# A Nanobody Against the XbaI Restriction Endonuclease

The target is the restriction endonuclease R XbaI from *Salipiger mucosus*, possibly one domain of it.

Target sequence: MAFAALGVSAEDATNIDLHQSISRLVYRHTGTMMEEVARHCLQRAFPGAGRALIPNTVGDSPKKFEIDCLVEDTDAIEIKWRDATTDGDHVRKEAQRVEATRDAGYTPVRLMFFEPKRPSAIRIQKNLAAHYRGVGGSYHKGDDAFRFIREQTGIDLRTILQEQPTVH

Starting nanobody sequence: EVQLAESGGGLVEPGGSLRLSCAASGRTSSIYFMGWGRQAPGKQRELVATIYNDGTIRYVDSVKGRFTISRDNAKNTVYLQMNSLKPEDTAVYYCNALEIIDPDLKELSWGQGTQVTVSS

Predicted starting complex, target first:
């Protein structure tokens, strides 16, 4: 906070660090807010939709998985606005979540409202998509995620977001 | 947390009947629905029948007209009357309950299961 005072542009390195910190904070908040926006769209079409906890039938940690949005007690939807799955522990837990979701009797669905850019993220997401499809679920990225929302809810989320004032 | 205890499974001949019971205990005031799922050998678990707090009932198509779910609210118990049983109904039957913990959060619980075997 002290080095965030007005006029903190005296040092290039200091200015770069401050801008990166602000950008990371805005990016993190935007991602969290966008998950809630996507859930809201689903809830408008399906009022009973919402977060749900399911047992972890695959391992002991965690004891339960949280589903970002369960729709009609059928589709268990994971909502992502940026790629957070880049290390082995997260990859393993996502695979366990997919299996636990099917064990609970739900159809796993993953919505990625972006296209992964880094090679490691692309490979991880390809494997994850194959896992979703292999258990009868679905995986939607980029334009396909926005299309999924439009097809399920009638809401054109992409256009709504383009009309909002945003930090860019 | 909700605890679920199933009973009533067994061995029955094709065309026969069984009645499953599931008693809920613990924190039952937030239960939104109770119901039954089943898992046959080598298959994924599927939902079979659900009864919601408002009395709405849903069945999977393969059991419509043969299975009946009912509830005794005083005992926090649901029943599954299974008539005209077929070998394809052979499975472990699990009771389930969905709690609404807050407006946007639900929690699904399952019982330990009871075996139903339809065989001559």
């Amino acid at each position: 906070m002290a080095f965030a005072a007005l006029g903190v542009s005296a040092e290039d390195a200091t200015n770069i660090d401050l801008h990166q910190s602000i950008s990371r904070l805005v990016y993190r908040h935007t991602g969290t807010m966008m998950e809630e926006v996507a859930r809201h769209c689903l809830q408008r079409a399906f009022p009973g939709a919402g977060r749900a906890l399911i047992p972890n039938t695959v391992g002991d940690s965690p004891k339960k998985f949280e589903i970002d949005c369960l729709v009609e007690d059928t589709d268990a939807i994971e909502i992502k606005w940026r790629d957070a799955t880049t290390d082995g522990d997260h990859v393993r837990k996502e695979a366990q979540r997919v299996e636990a979701t099917r064990d609970a009797g739900y159809t796993p669905v993953r919505l990625m409202f972006f296209e992964p850019k880094r090679p490691s993220a692309i490979r991880i997401q390809k494997n994850l998509a194959a896992h979703y499809r292999g258990v009868g679920g679905s995986y939607h990225k980029g334009d396909d995620a926005f299309r999924f929302i439009r097809e399920q809810t009638g809401i054109d989320l992409r256009t709504i977001l383009q009309e909002q004032p945003t930090v860019h | 947390e909700v605890q679920l205890a199933e009973s009533g499974g067994g061995l029955v001949e094709p065309g026969g009947s069984l009645r499953l019971s599931c008693a809920a205990s613990g924190r039952t005031s937030s239960i939104y629905f109770m119901g039954w799922g089943r898992q046959a050998p080598g298959k994924q678990r599927e939902l079979v029948a659900t009864i919601y707090n408002d009395g709405t009932i849903r069945y999977v198509d393969s059991v419509k007209g043969r299975f009946t779910i009912s509830r005794d609210n005083a005992k926090n118990t649901v029943y599954l009357q299974m008539n005209s049983l077929k070998p394809e109904d052979t499975a472990v039957y699990y009771c389930n309950a969905l709690e609404i913990i807050d407006p946007d959060l639900k929690e699904l619980s399952w019982g330990q299961g009871t075996q139903v075997t339809v065989s001559s």

Every structure and every binding outcome described here is computed; none has been measured at the bench.

## The tip of CDR3 and the CDR2 flank

The first candidate carries I101L + D104P, both in CDR3. In the starting design, the current lead, Ile101 has no steady contact with the target. Asp104 hydrogen-bonds to the target's Gln43 and pairs backbone to backbone with its Arg51. There is reason to expect that I101L + D104P makes binding to the target stronger, and the candidate becomes the current lead. Neither new residue holds a steady contact, and Phe33 of the binder no longer packs on the target's Asp73. Binder Leu108, however, exchanges Tyr106 of the target for Ile54 and Pro55. That added nonpolar packing may help, though the two edits cannot be credited separately.

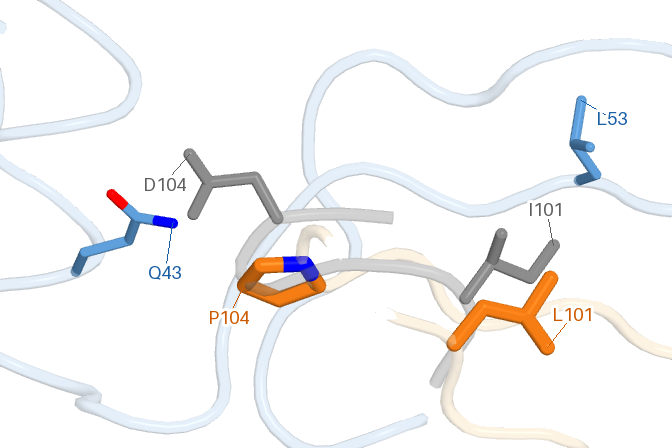
Close-up of I101L + D104P near target residues Gln43 and Leu53, with the old side chains in gray, the new ones in orange and the target in blue. Only one of the repeated predictions is pictured each time, with dashes for its possible hydrogen bonds; the text follows the consensus of the predictions, so the two can differ.

The next candidate pairs T56S, in CDR2, with D102T, in CDR3. In the current lead, neither Thr56 nor Asp102 steadily touches the target. For T56S + D102T, the predicted affinity for the target is far lower than that of the current lead, which stays in place. The model cannot settle on a trustworthy placement for this variant, so there are no new contacts to read. The old contacts offer no explanation either, since both positions had none.

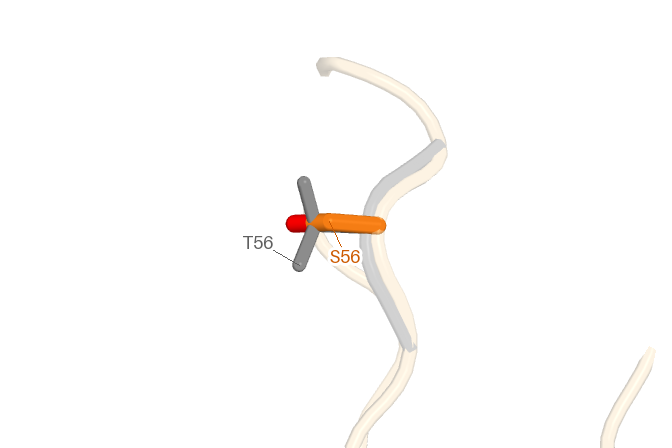
Close-up of T56S, with the variant laid onto the earlier design's pose and no target residue near enough to be drawn.

## Lys106 and its surroundings

K106V + S109I changes two CDR3 positions. The side chain of Lys106 hydrogen-bonds to the backbone of the target's Gly48, forms a salt bridge with Asp73 and packs on Ala52, while its backbone pairs with Arg51 and Leu53. Ser109 only grazes the target's Pro55 and Lys64. If K106V + S109I is introduced into the binder, binding to the target is predicted to weaken greatly, and the lead is unchanged. No reliable docked arrangement emerges. Valine has no charge to offer Asp73, which probably contributes, but the share owed to Ile109 is unknown.

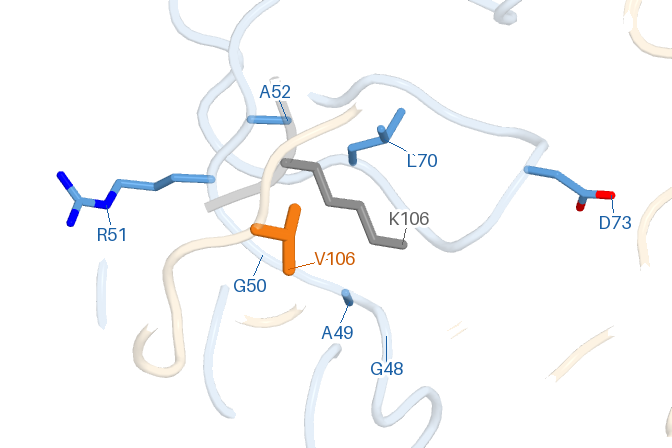
Close-up of K106V, with target residues Gly48, Ala49, Gly50, Arg51, Ala52, Leu70 and Asp73.

S29D + P104D joins a CDR1 edit to one that restores the starting residue at position 104. In the current lead, both Ser29 and Pro104 lack steady target contacts. With S29D + P104D introduced, the modelled affinity of the binder for the target falls sharply, so the lead stands. The predicted complex is too uncertain to show whether Asp104 recovers its former partners. Nothing in the contacts accounts for the drop or says which edit matters more.

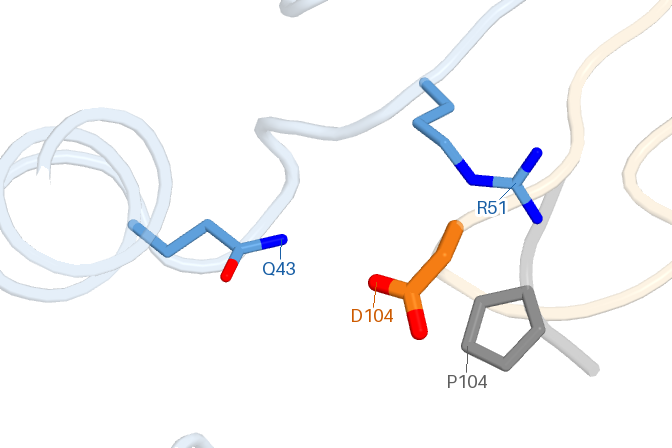
Close-up of P104D, with the variant laid onto the earlier design's pose beside target residues Gln43 and Arg51.

## Leu105 and Glu107

L105G + E107Y alters two CDR3 side chains that both reach the target. Leu105 packs on Arg51, Ala52 and Leu53; Glu107 packs on Leu53 and Lys64 and forms a salt bridge with that lysine. Computed against the current lead, L105G + E107Y is strongly negative for binding and is not carried forward. The model loses its grip on how the partners fit together. Glycine has no side chain to pack, and tyrosine has no negative charge for Lys64; either loss could plausibly be costly.

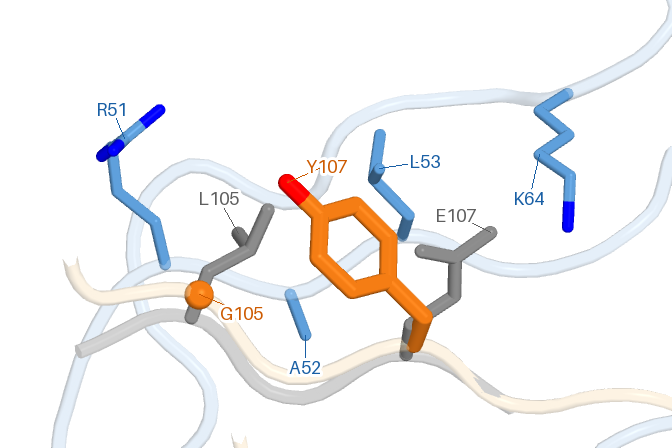
Close-up of L105G + E107Y, with the variant laid onto the earlier design's pose beside target residues Arg51, Ala52, Leu53 and Lys64.

L105R + E107S tests the same positions, with the same leucine packing and glutamate salt bridge at stake. The L105R + E107S variant is predicted to bind the target much worse, leaving the current lead where it was. Again, no dependable set of contacts can be listed. Arg105 would bring a positive charge close to the target's own Arg51, a likely source of repulsion, but the edit at 107 removes a charge as well.

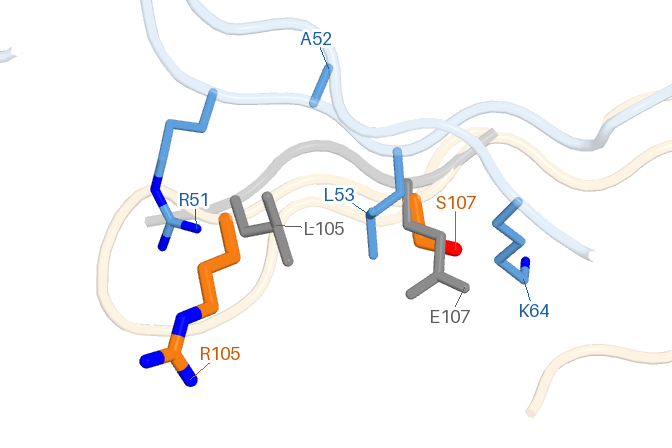
Close-up of L105R + E107S, with the variant laid onto the earlier design's pose beside target residues Arg51, Ala52, Leu53 and Lys64.

## The CDR3 strand along the target

L98F + K106I changes a residue near the start of CDR3 and the central lysine. Leu98 makes only marginal contact with the target's Asp73 and Tyr106. Lys106 still has its links to Gly48, Arg51, Ala52, Leu53 and Asp73. There is reason to expect that L98F + K106I makes binding to the target much weaker, and the lead holds. The predicted pose is not firm enough to assign contacts. As with valine, isoleucine cannot replace the lysine's charge, though the larger Phe98 may also play a part.

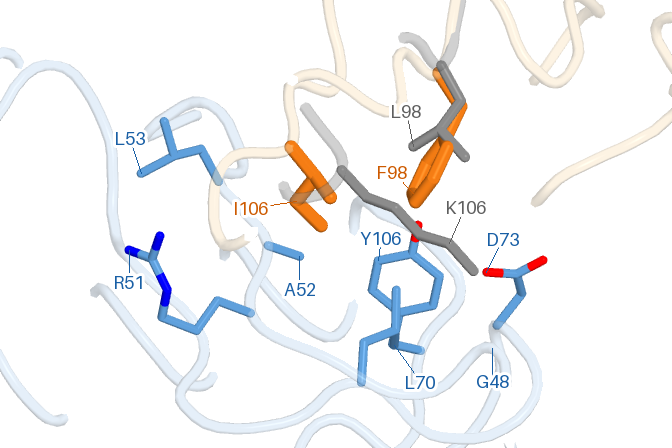
Close-up of L98F + K106I, with the variant laid onto the earlier design's pose beside target residues Gly48, Arg51, Ala52, Leu53, Leu70, Asp73 and Tyr106.

E107F + L108F places two aromatic rings side by side. Glu107 supplies the salt bridge to the target's Lys64 and packs on Leu53. Leu108 packs on Ile54, Pro55 and Ala104, and its backbone pairs with Leu53. For E107F + L108F, the predicted affinity for the target is far lower than the current lead's, and the lead is kept. The modelled interface has no confident form. Loss of the negative charge facing Lys64 is one probable factor; the bulk of Phe108 may be another.

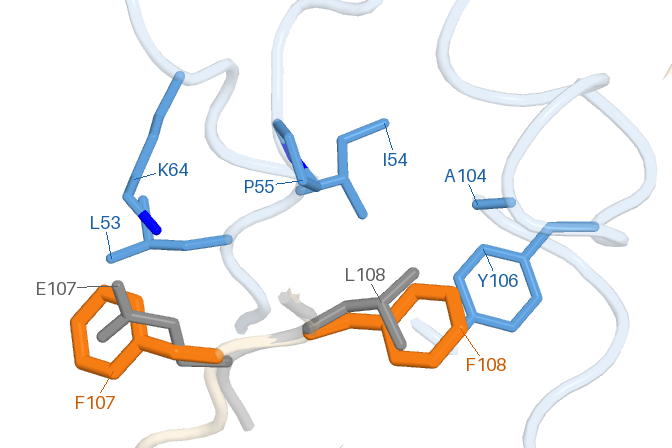
Close-up of E107F + L108F, with the variant laid onto the earlier design's pose beside target residues Leu53, Ile54, Pro55, Lys64, Ala104 and Tyr106.

K106Q + E107D is a milder chemical change. Glutamine stays polar in place of the lysine that reaches Gly48 and Asp73, and aspartate keeps the negative charge of the glutamate that pairs with Lys64. If K106Q + E107D is introduced into the binder, binding to the target is expected to weaken greatly, so the current lead remains. The partners' relative placement is left unresolved. Since Asp107 is still negative, the shorter side chain or the lost lysine charge may be to blame, and the pair cannot tell them apart.

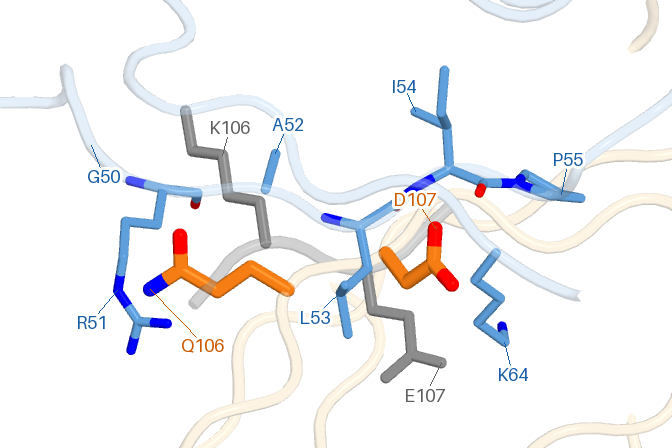
Close-up of K106Q + E107D, with the variant laid onto the earlier design's pose beside target residues Gly50, Arg51, Ala52, Leu53, Ile54, Pro55 and Lys64.

K106L + E107V replaces both charged residues with nonpolar ones. At stake are the lysine's salt bridge with the target's Asp73 and the glutamate's with Lys64, along with their packing. With K106L + E107V introduced, the modelled affinity of the binder for the target falls steeply, and the candidate is set aside. No credible pose survives to show new contacts. Removing both charges would leave Asp73 and Lys64 without these partners, a reasonable explanation for the fall.

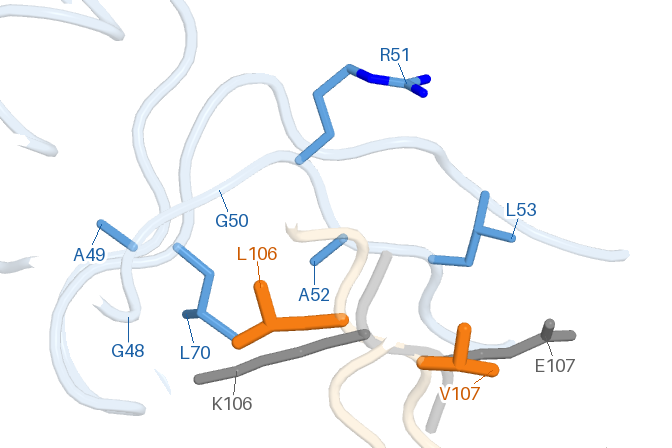
Close-up of K106L + E107V, with target residues Gly48, Ala49, Gly50, Arg51, Ala52, Leu53 and Leu70.

## The far end of CDR3

L108M + S109V edits the last two CDR3 residues. Leu108 packs on the target's Ile54, Pro55 and Ala104 and pairs through its backbone with Leu53, while Ser109 lies at the margin of Pro55 and Lys64. Computed against the current lead, L108M + S109V is negative for binding, and the lead does not change. Here the pose can be read: Met108 keeps the backbone pairing and packs on Ala104 and Tyr106, but it loses Ile54 and Pro55. Val109 has no steady contact. The lost nonpolar packing probably matters, although Val109 may contribute.

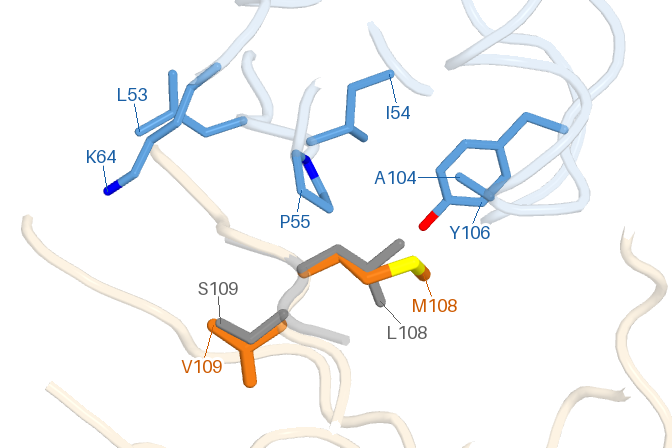
Close-up of L108M + S109V, with target residues Leu53, Ile54, Pro55, Lys64, Ala104 and Tyr106.

L98V + S109A trims a side chain at each end of CDR3. Leu98 has its slight contact with the target's Asp73 and Tyr106, and Ser109 has its own with Pro55 and Lys64. The L98V + S109A variant is predicted to bind the target much worse, and the lead stays put. The model gives no arrangement worth interpreting. Such slight contacts do not explain so large a loss.

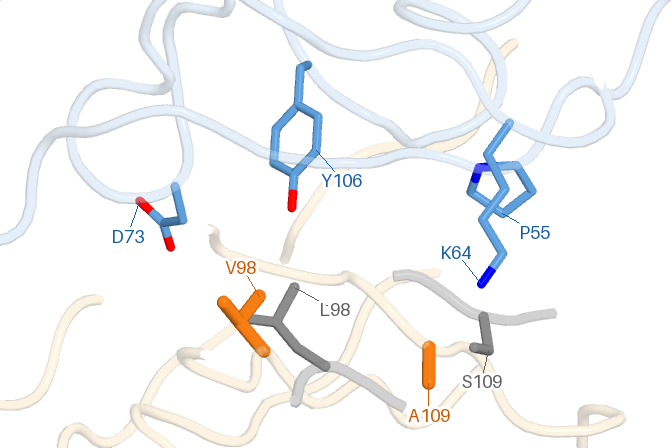
Close-up of L98V + S109A, with target residues Pro55, Lys64, Asp73 and Tyr106.

## Positions 102 and 104 together

D102T + P104D brings together two edits already seen with other partners. In the current lead, neither Asp102 nor Pro104 steadily contacts the target. There is reason to expect that D102T + P104D makes binding to the target stronger, and this candidate becomes the current lead, with Leu101 retained. Thr102 remains without contact, but Asp104 hydrogen-bonds to the target's Gln43 and pairs backbone to backbone with Arg51. Some packing by Leu105, Lys106 and Glu107 is lost. The regained polar contacts may outweigh it, though Thr102 could also help indirectly.

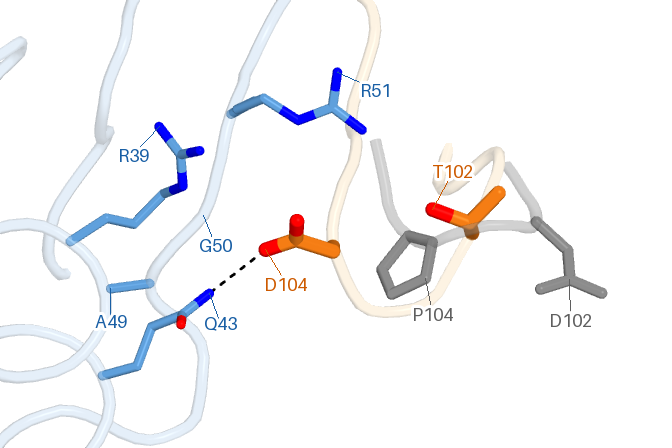
Close-up of D102T + P104D, with target residues Arg39, Gln43, Ala49, Gly50 and Arg51.

L105E + K106L returns to the centre of CDR3. In the new lead, Leu105 packs on the target's Arg51 and Ala52. Lys106 forms a salt bridge with Asp73 and pairs through its backbone with Arg51 and Leu53. For L105E + K106L, the predicted affinity for the target is far lower than the current lead's, and the lead is retained. The docked geometry cannot be trusted. Leu106 cannot form the salt bridge, a likely cost, while the effect of Glu105 remains tangled with it.

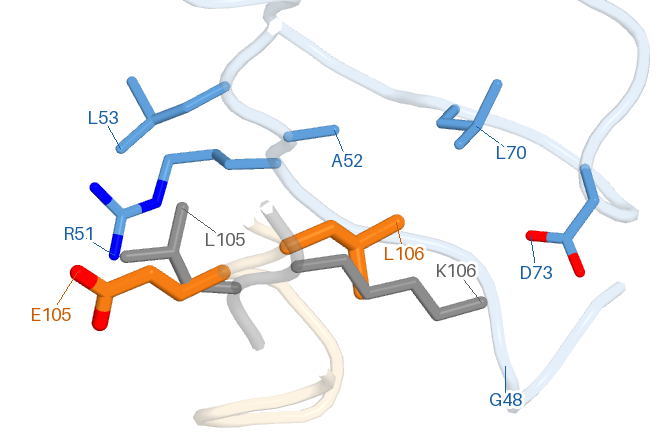
Close-up of L105E + K106L, with the variant laid onto the earlier design's pose beside target residues Gly48, Arg51, Ala52, Leu53, Leu70 and Asp73.

E107W + L108R changes the neighbouring pair. Glu107 packs on the target's Leu53 and forms a salt bridge with Lys64; Leu108 packs on Ile54, Pro55 and Ala104 and pairs through its backbone with Leu53. If E107W + L108R is introduced into the binder, binding to the target is predicted to weaken greatly, and the lead is not replaced. The interface cannot be modelled with confidence. A charged arginine probably suits the nonpolar surroundings of Leu108 poorly, but the missing glutamate may be equally important.

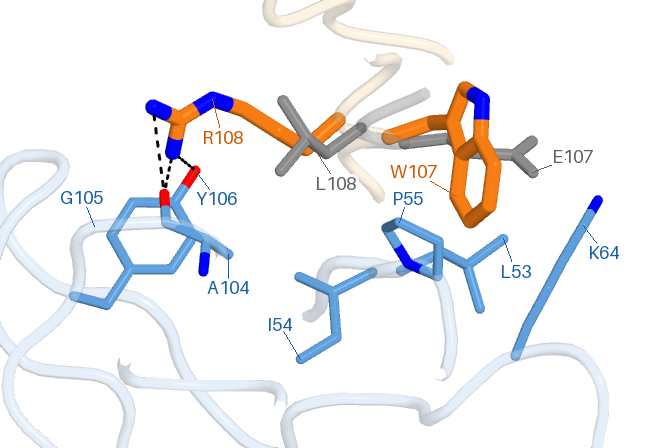
Close-up of E107W + L108R, with target residues Leu53, Ile54, Pro55, Lys64, Ala104, Gly105 and Tyr106.

## CDR1 and the base of CDR3

S29D + E99W edits one CDR1 residue and one CDR3 residue, neither of which steadily touches the target in the current lead. With S29D + E99W introduced, the modelled affinity of the binder for the target rises, and this candidate takes over as the current lead. Asp29 and Trp99 still make no steady contact, but the whole pose shifts. Tyr32 now packs on the target's Gly48, Phe33 on Asp73 and Leu47 on Tyr106. Asp104 gives up its contacts with Gln43 and Arg51, and Lys106 its salt bridge with Asp73. Any benefit is therefore probably indirect, and it cannot be divided between the edits.

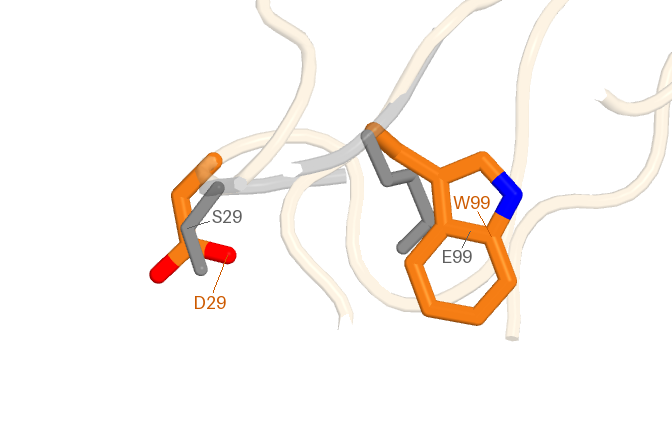
Close-up of S29D + E99W, with the old binder laid onto the new pose and no target residue near enough to be drawn.

Y32F + K106N removes a hydroxyl in CDR1 and a positive charge in CDR3. Tyr32 packs on the target's Gly48. The side chain of Lys106 hydrogen-bonds to the Gly48 backbone, while its own backbone pairs with Arg51 and Leu53. Computed against the current lead, Y32F + K106N is negative for binding, so the lead is unchanged. Phe32 still packs on Gly48, and Asn106 keeps the backbone pairing and packs on Ala52, but the bond to Gly48 is gone. Contacts from Phe33, Thr50 and Tyr52 to Asp73 are also lost. The shorter, neutral asparagine may be a poor stand-in for lysine, though Phe32 is not cleared.

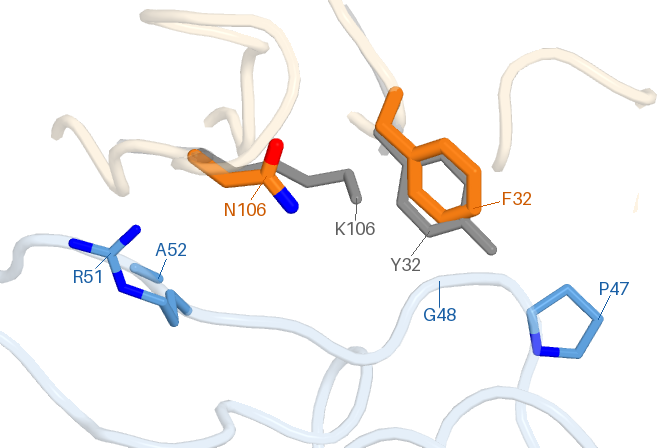
Close-up of Y32F + K106N, with target residues Pro47, Gly48, Arg51 and Ala52.

## The finished interface

The best design overall is the S29D + E99W candidate, which also carries Leu101 and Thr102 and has the original Asp at 104. Its predicted binding is far better than that of the starting nanobody.

Final nanobody sequence: EVQLAESGGGLVEPGGSLRLSCAASGRTDSIYFMGWGRQAPGKQRELVATIYNDGTIRYVDSVKGRFTISRDNAKNTVYLQMNSLKPEDTAVYYCNALWILTPDLKELSWGQGTQVTVSS

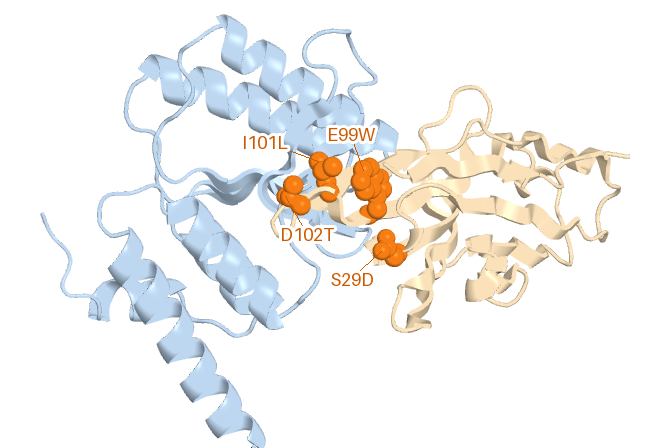
The whole final complex, with the target in pale blue, the binder in pale orange and the side chains that differ from the start shown as orange spheres.

## What this target wants from a binder

The predictions favor a CDR3 that pairs along the target's Arg51 and Leu53 while its side chains meet distinct needs. Position 105 favors leucine, packed against Arg51, Ala52 and Leu53; glycine, arginine and glutamate all fare badly there, each alongside a second edit. Position 106 favors lysine. Every replacement tried is neutral and every one is predicted to be worse, yet the salt bridge with Asp73 is absent from the best design, so the bond to Gly48 may matter more.

Position 107 favors glutamate, which pairs with Lys64. Even aspartate, in company with K106Q, fails to preserve predicted binding, so charge alone may not suffice. Position 108 favors leucine against the nonpolar patch around Ile54; methionine, phenylalanine and arginine all come out worse in their pairings. Leu98 and Ser109 are also best left alone on present evidence, though no edit there was tested by itself.

Around Asp73, the final model gathers Phe33, Leu47, Thr50, Tyr52 and Arg58, a mix of packing, hydrogen bonds and a salt bridge. Keeping polar and positively charged partners near this acidic residue is a sensible inference, but most of these positions were never varied.

Positions 29, 102 and 104 depend on context: S29D, D102T and P104D each appear in both a stronger and a much weaker predicted combination. The predictions therefore favor testing such edits singly, preserving the central CDR3 contacts, and avoiding the loss of charge at 106 or 107 or the introduction of charge at 105 or 108.